# Designing a minibinder for cysteine dioxygenase

Our target is cysteine dioxygenase from Nocardioidaceae.

Target sequence: MQPLLDAIRTYADDEDLLARVQVPVTGREFHLLRRDDDVEVWMIVWAPGASTGFHDHGTATTAFTVLQGSLVEHNWLGGLQIADIGPGDARAHAAGHVHDVRNVGSRPAISLHAYAPRLDAMHNYRFLGDRITLIGAEPGRA

Starting binder: SVEELIRKLEKRLRKVIAQGRPDADFLVEFAIIFFTRKAKREGVSDEEIRKIVKRVLDRVGYEL

The predicted pose of the binder on its target:
Amino acid sequence: MQPLLDAIRTYADDEDLLARVQVPVTGREFHLLRRDDDVEVWMIVWAPGASTGFHDHGTATTAFTVLQGSLVEHNWLGGLQIADIGPGDARAHAAGHVHDVRNVGSRPAISLHAYAPRLDAMHNYRFLGDRITLIGAEPGRA
Amino acid sequence: SVEELIRKLEKRLRKVIAQGRPDADFLVEFAIIFFTRKAKREGVSDEEIRKIVKRVLDRVGYEL
Repeated sequence: MQPLLDAIRTYADDEDLLARVQVPVTGREFHLLRRDDDVEVWMIVWAPGASTGFHDHGTATTAFTVLQGSLVEHNWLGGLQIADIGPGDARAHAAGHVHDVRNVGSRPAISLHAYAPRLDAMHNYRFLGDRITLIGAEPGRA
Repeated sequence: SVEELIRKLEKRLRKVIAQGRPDADFLVEFAIIFFTRKAKREGVSDEEIRKIVKRVLDRVGYEL
């Protein structure tokens, strides 16, 4: 997890982030910052109300931090565990971790996300209260 | 240096303001957050950061 957190900190200080931010009307806007075989890093800008749905990152370990605004992370650990993520907070998860990340506020949010190894696949899940079921898979982000 | 961080903040704010974007407040706030994190790492106190940010906003003529 430390190499992912180090990657996030490096890009959090990158002045090019300031120039790239575009606030979407709905949904999420994605900006690729780094992609090699070892690490993949993205900036995501979240409209109010945007969410990911429940998903994992395949074999990749993940970390993310909030740069502006706030997000709510719904973690599936055999039951839901919900955490508020504000500016400067970071989260890291092992491969196979399932979560749904949401901007439940009325203002946009910005986050950085790192994956190791590079993001190769994601699986999507339906949440049914007491269980989750796989509903699909997709290649990593374009 | 702190002086270099201040110059970069002011330059970024002037660019955002000149663009006339509907999301200008959010972008100005992001630039301030970015400055704040870097200034704190250089040992600048929260109080001094607040004073610097207020001075820069006044200089560029922007109100949040």

Every structure and binding effect we discuss is predicted by computer, not measured at the bench.

## Round 1: Phe30→Ser

We begin in the binder's second helix with Phe30→Ser, and computed binding goes down. The phenylalanine lies against the target's Leu17, Leu18, Val21, Leu67, Gln68 and Ile110, a largely hydrophobic patch. Serine touches Leu18 and hydrogen-bonds to Gln68, apparently a poor exchange for burying a whole ring. We keep the starting design.

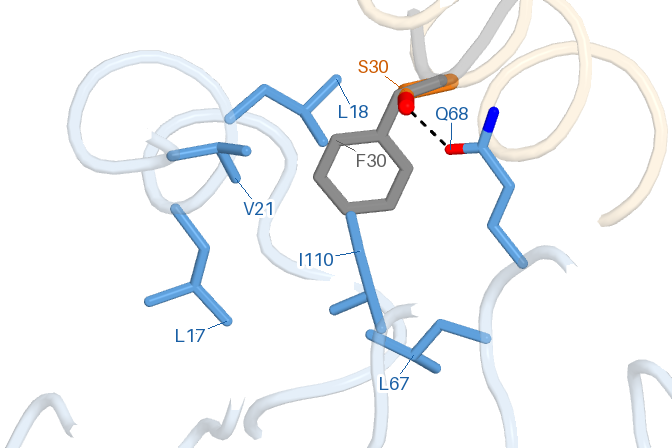
Phe30→Ser, with the old side chain gray, the new one orange, and target residues including Leu18, Gln68 and Ile110 blue. Here and below, any dashes link polar atoms that lie close in one sampled model; the text counts only contacts that most of the models share.

## Round 2: Arg37→Leu

Further along that helix, Arg37→Leu is predicted to be very harmful. Arginine hydrogen-bonds to the backbone of the target's Ala12 and forms a salt bridge with Asp13. Leucine's side chain can do neither, which may explain why this variant cannot be placed reliably on the target.

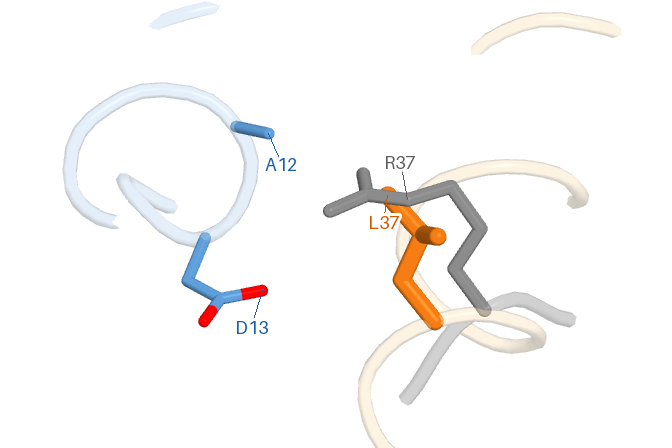
Arg37→Leu beside the target's Ala12 and Asp13.

## Round 3: Phe34→Ile

What about Phe34→Ile, one turn back? The predicted effect is neutral. Isoleucine keeps the ring's contacts with the target's Asp13 and Glu15 but gives up Asp14 and Leu18. Perhaps in compensation, binder Leu27 reaches Leu18, and binder Arg12 pairs with target Asp16. The substitution is not carried forward.

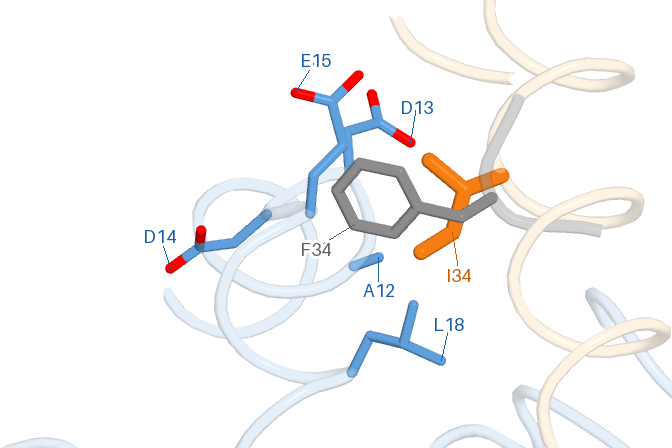
Phe34→Ile among the target's Asp13, Asp14, Glu15 and Leu18.

## Round 4: Ile33→Met

Next door, Ile33→Met leaves computed binding about level. Isoleucine rests against the target's Gln68, whereas methionine only grazes it and Leu67. Elsewhere, contacts with the target's Glu15 and Leu18 reshuffle, with both gains and losses. We stay with isoleucine.

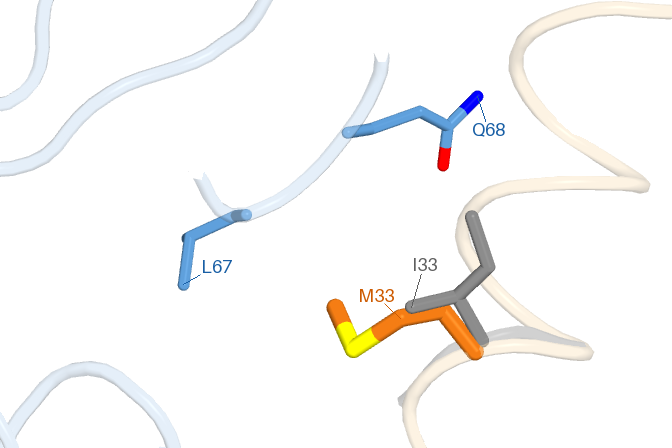
Ile33→Met next to the target's Leu67 and Gln68.

## Round 5: Phe26→Ser

Now take Phe26→Ser, near the start of the second helix. The predicted effect is strongly negative. This ring nestles among the target's Val23, Gln68, Pro108, Ala109 and Ile110, and the residue also makes a backbone hydrogen bond to Gln68. With serine, no dependable complex emerges, suggesting that the ring is an anchor.

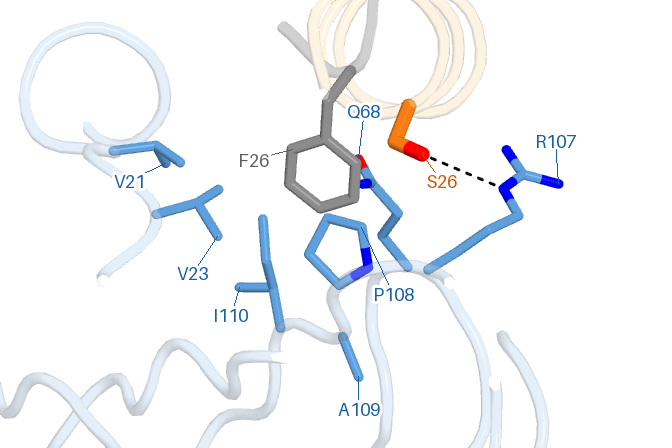
Phe26→Ser with the target's Val23, Gln68, Pro108, Ala109 and Ile110.

## Round 6: Ile33→Val

Back at position 33, Ile33→Val underperforms in silico. Valine is one carbon smaller and may lack the reach to meet the target's Gln68, as isoleucine does and methionine just manages. That is only an inference, because the variant's placement is uncertain.

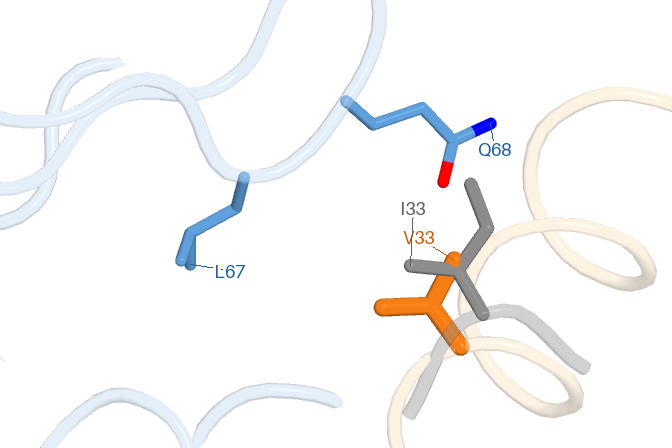
Ile33→Val near the target's Leu67 and Gln68.

## Round 7: Phe26→Tyr

Phe26→Tyr adds a single hydroxyl, and it is predicted to be harmful. Phenylalanine's site by the target's Val23, Pro108 and Ile110 is largely nonpolar, so the hydroxyl may be costly to accommodate. We have no trustworthy bound structure here to check that idea.

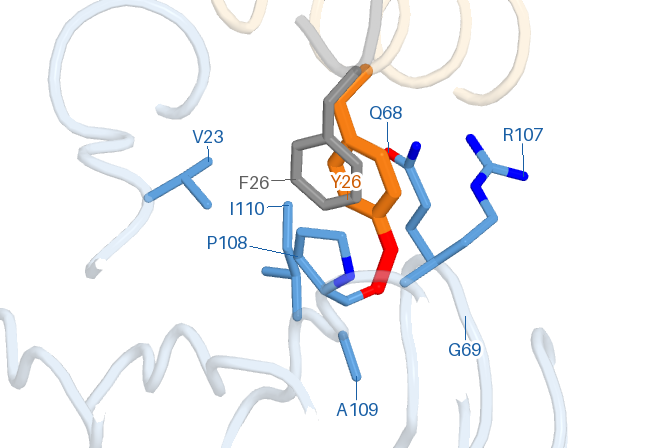
Phe26→Tyr amid the target's Val23, Gln68, Pro108 and Ile110.

## Round 8: Glu29→His and Arg41→Lys

Two substitutions arrive together in the second helix, Glu29→His and Arg41→Lys, and computed binding goes down sharply. Glu29 forms a salt bridge with the target's Arg107, and Arg41 with its Asp13. Histidine removes the negative charge, while lysine stays positive but has less reach. Either could matter, and the modelled complex is too uncertain to tell us more.

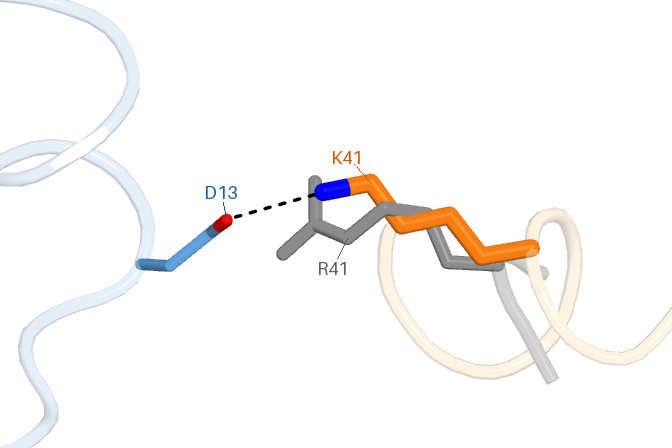
Arg41→Lys beside the target's Asp13.

## Round 9: Phe34→Leu

Next comes Phe34→Leu, which outperforms the starting design in silico. Leucine keeps the target's Glu15 and Leu18 and trades Asp13 and Asp14 for Leu17. Binder Arg12 and Leu27 also settle against Glu15 and Leu18, respectively. Since equally sized isoleucine brings no gain, leucine's shape seems to count. This becomes the best design so far.

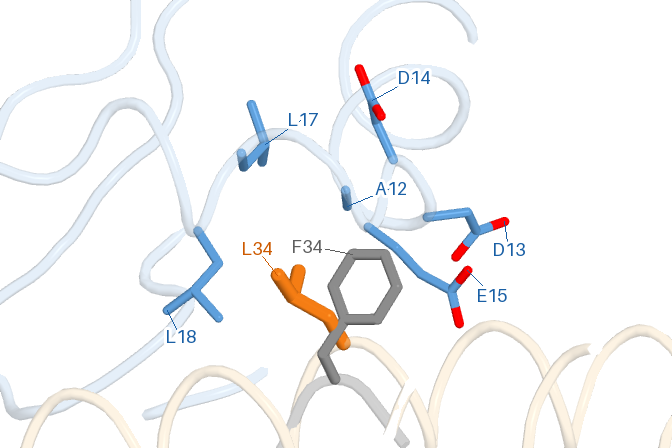
Phe34→Leu with the target's Glu15, Leu17 and Leu18.

## Round 10: Glu29→Arg and Phe30→Leu

On that new background, Glu29→Arg with Phe30→Leu has a negative predicted effect. Glutamate's hydrogen bond to the target's Gln68 and salt bridge with Arg107 give way to two positive charges close together. Leucine, meanwhile, retains only Leu18 and Ile110 from the ring's target patch. Repulsion and lost packing are both plausible causes, and we cannot separate them.

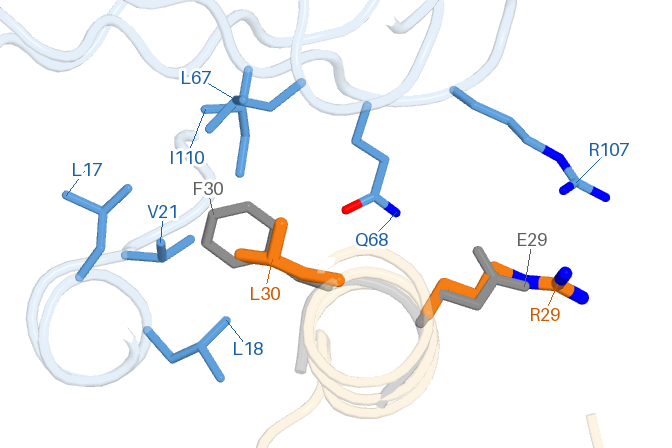
Glu29→Arg and Phe30→Leu facing the target's Arg107, Leu18 and Ile110.

## Round 11: Lys8→Arg and Arg55→Glu

We turn to the first and third helices with Lys8→Arg and Arg55→Glu. Computed binding goes up. In the best design so far, Lys8 only brushes the target's Glu15, whereas arginine forms a salt bridge with it. Position 55 makes no lasting target contact before or after. The bridge is a tempting explanation, but neither substitution is tested alone. We carry both forward.

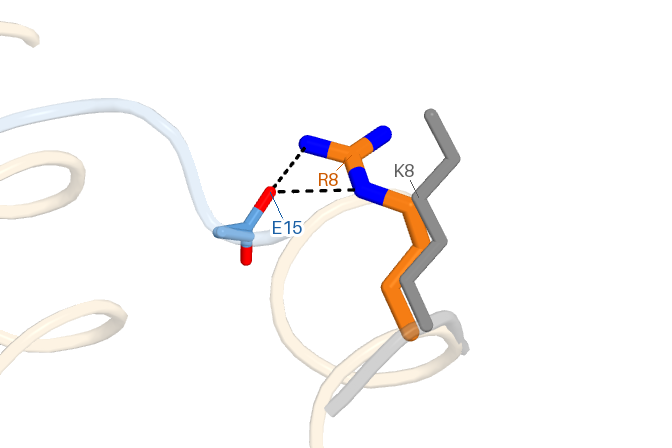
Lys8→Arg alongside the target's Glu15.

## Round 12: Leu34→Phe

Suppose we restore the original ring with Leu34→Phe. It underperforms badly in silico. In this background, leucine lies against just the target's Glu15, while phenylalanine also meets Ala12, Asp13, Asp14 and Leu17. Binder Lys38 gains a salt bridge to Glu15, although binder Arg37 loses its packing against Ala12. These contacts do not explain so large a drop. Leucine stays.

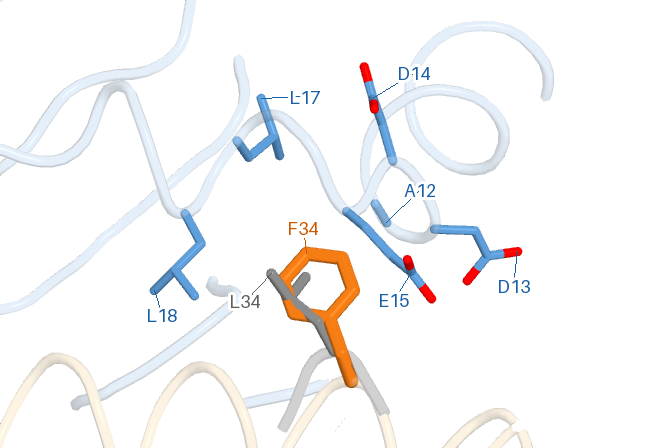
Leu34→Phe against the target's stretch from Ala12 to Glu15, with Leu17 and Leu18.

## Round 13: Arg37→Asn

Now consider Arg37→Asn. Its predicted effect is strongly positive. Asparagine preserves the hydrogen bond to the target's Ala12 backbone, which leucine's side chain cannot offer, and leans on Asp13 instead of Ala12. Nearby, binder Lys38 gains a salt bridge with Asp13, and binder Arg41 a hydrogen bond to the target's Arg9 backbone. A shorter polar residue may let this end of the helix seat better. We keep it.

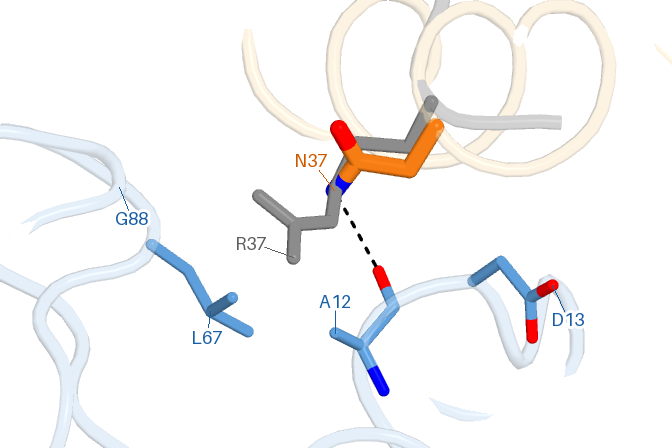
Arg37→Asn by the target's Ala12 and Asp13.

## Round 14: Arg12→Tyr and Lys38→Asn

With Arg12→Tyr in the first helix and Lys38→Asn in the second, computed binding goes down steeply. Tyrosine still touches the target's Leu18 but loses arginine's salt bridges to Glu15 and Asp16. Asparagine replaces lysine's bridge to target Asp13 with a hydrogen bond to its backbone. Removing positive charge opposite this acidic stretch is the likely problem, though each substitution's share is unknown.

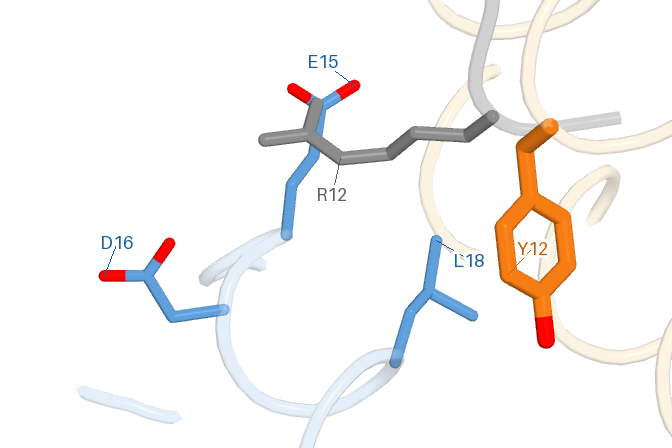
Arg12→Tyr opposite the target's Glu15, Asp16 and Leu18.

## Round 15: Asp23→Leu

In the loop before the second helix, Asp23→Leu is predicted to be harmless, though no help. Both side chains touch the target's Val23, so making this contact hydrophobic seems to buy little. Notice that binder Glu29 loses its bridge to target Arg107 with no clear net cost. Aspartate remains.

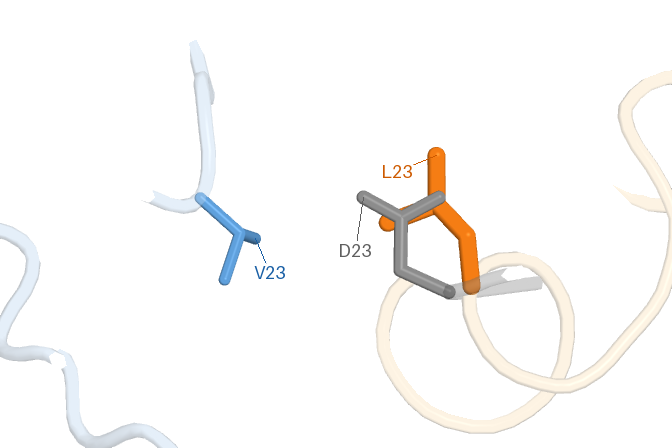
Asp23→Leu next to the target's Val23.

## Round 16: Leu34→Phe

Leu34→Phe returns, now with Asn37 present, and is predicted to be very harmful. Here leucine meets the target's Asp13, Asp14, Glu15, Leu17 and Leu18, while phenylalanine keeps only the acidic residues. Binder Asn37 also loses its hydrogen bond to target Ala12, and binder Arg12 its bridge to target Asp16. The bulkier ring may unsettle the surrounding interface.

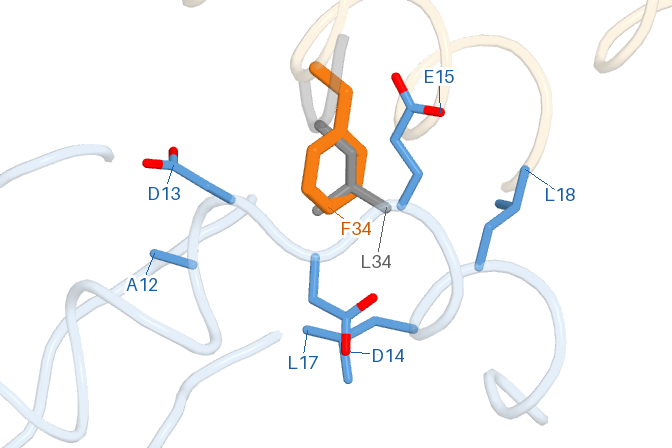
Leu34→Phe among the target's Asp13, Asp14, Glu15, Leu17 and Leu18.

## Round 17: Phe26→Tyr

We revisit Phe26→Tyr on the best design so far, and it underperforms in silico by a wide margin. Tyrosine keeps most of the ring's contacts and adds a hydrogen bond to the target's Pro108 backbone, but loses Ala109. Binder Asp23, Leu34 and Lys38 also shed some packing. Making room for the hydroxyl may cost more than the new bond returns.

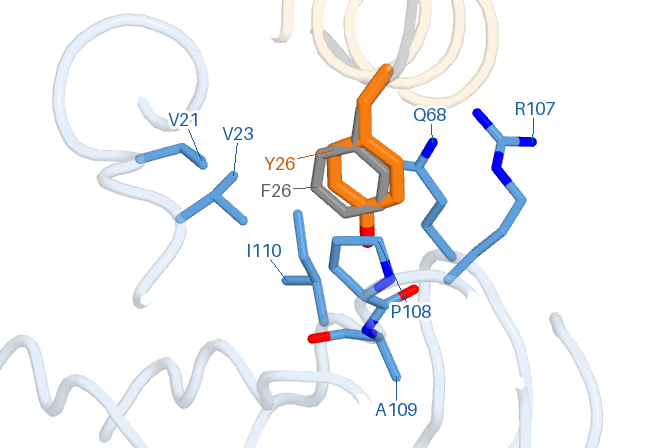
Phe26→Tyr near the target's Val23, Pro108, Ala109 and Ile110.

## What this target wants

The best design overall comes from round 13. It carries Lys8→Arg, Phe34→Leu, Arg37→Asn and Arg55→Glu, far outperforms the start in silico, and has a confidently modelled interface.

Final binder: SVEELIRRLEKRLRKVIAQGRPDADFLVEFAIILFTNKAKREGVSDEEIRKIVKEVLDRVGYEL

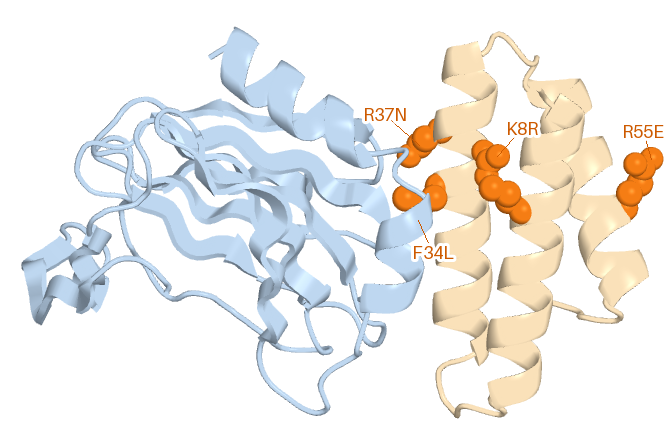
The final complex, with the target pale blue, the binder pale orange and the substituted side chains as orange spheres.

So what do we take away? The predictions favor a hydrophobic face on the binder's second helix: Phe26 against the target's Val23, Pro108 and Ile110, Phe30 on the patch around Leu17, Leu18 and Leu67, and Leu34 where that patch meets the acidic residues. Position 33 accepts isoleucine or methionine, and position 23 aspartate or leucine.

Around that core, they favor complementary polar groups. Binder Arg8, Arg12, Lys38 and Arg41 face the target's acidic run from Asp13 to Asp16, compact Asn37 hydrogen-bonds to its Ala12 backbone, and Glu29 pairs with its Arg107, although that bridge may be dispensable.

They disfavor serine at either aromatic anchor, tyrosine at 26, valine at 33, a return to phenylalanine at 34 and leucine at 37. More tentatively, since the evidence comes from paired substitutions, they argue against placing positive charge beside the target's Arg107 or removing it opposite the acidic run.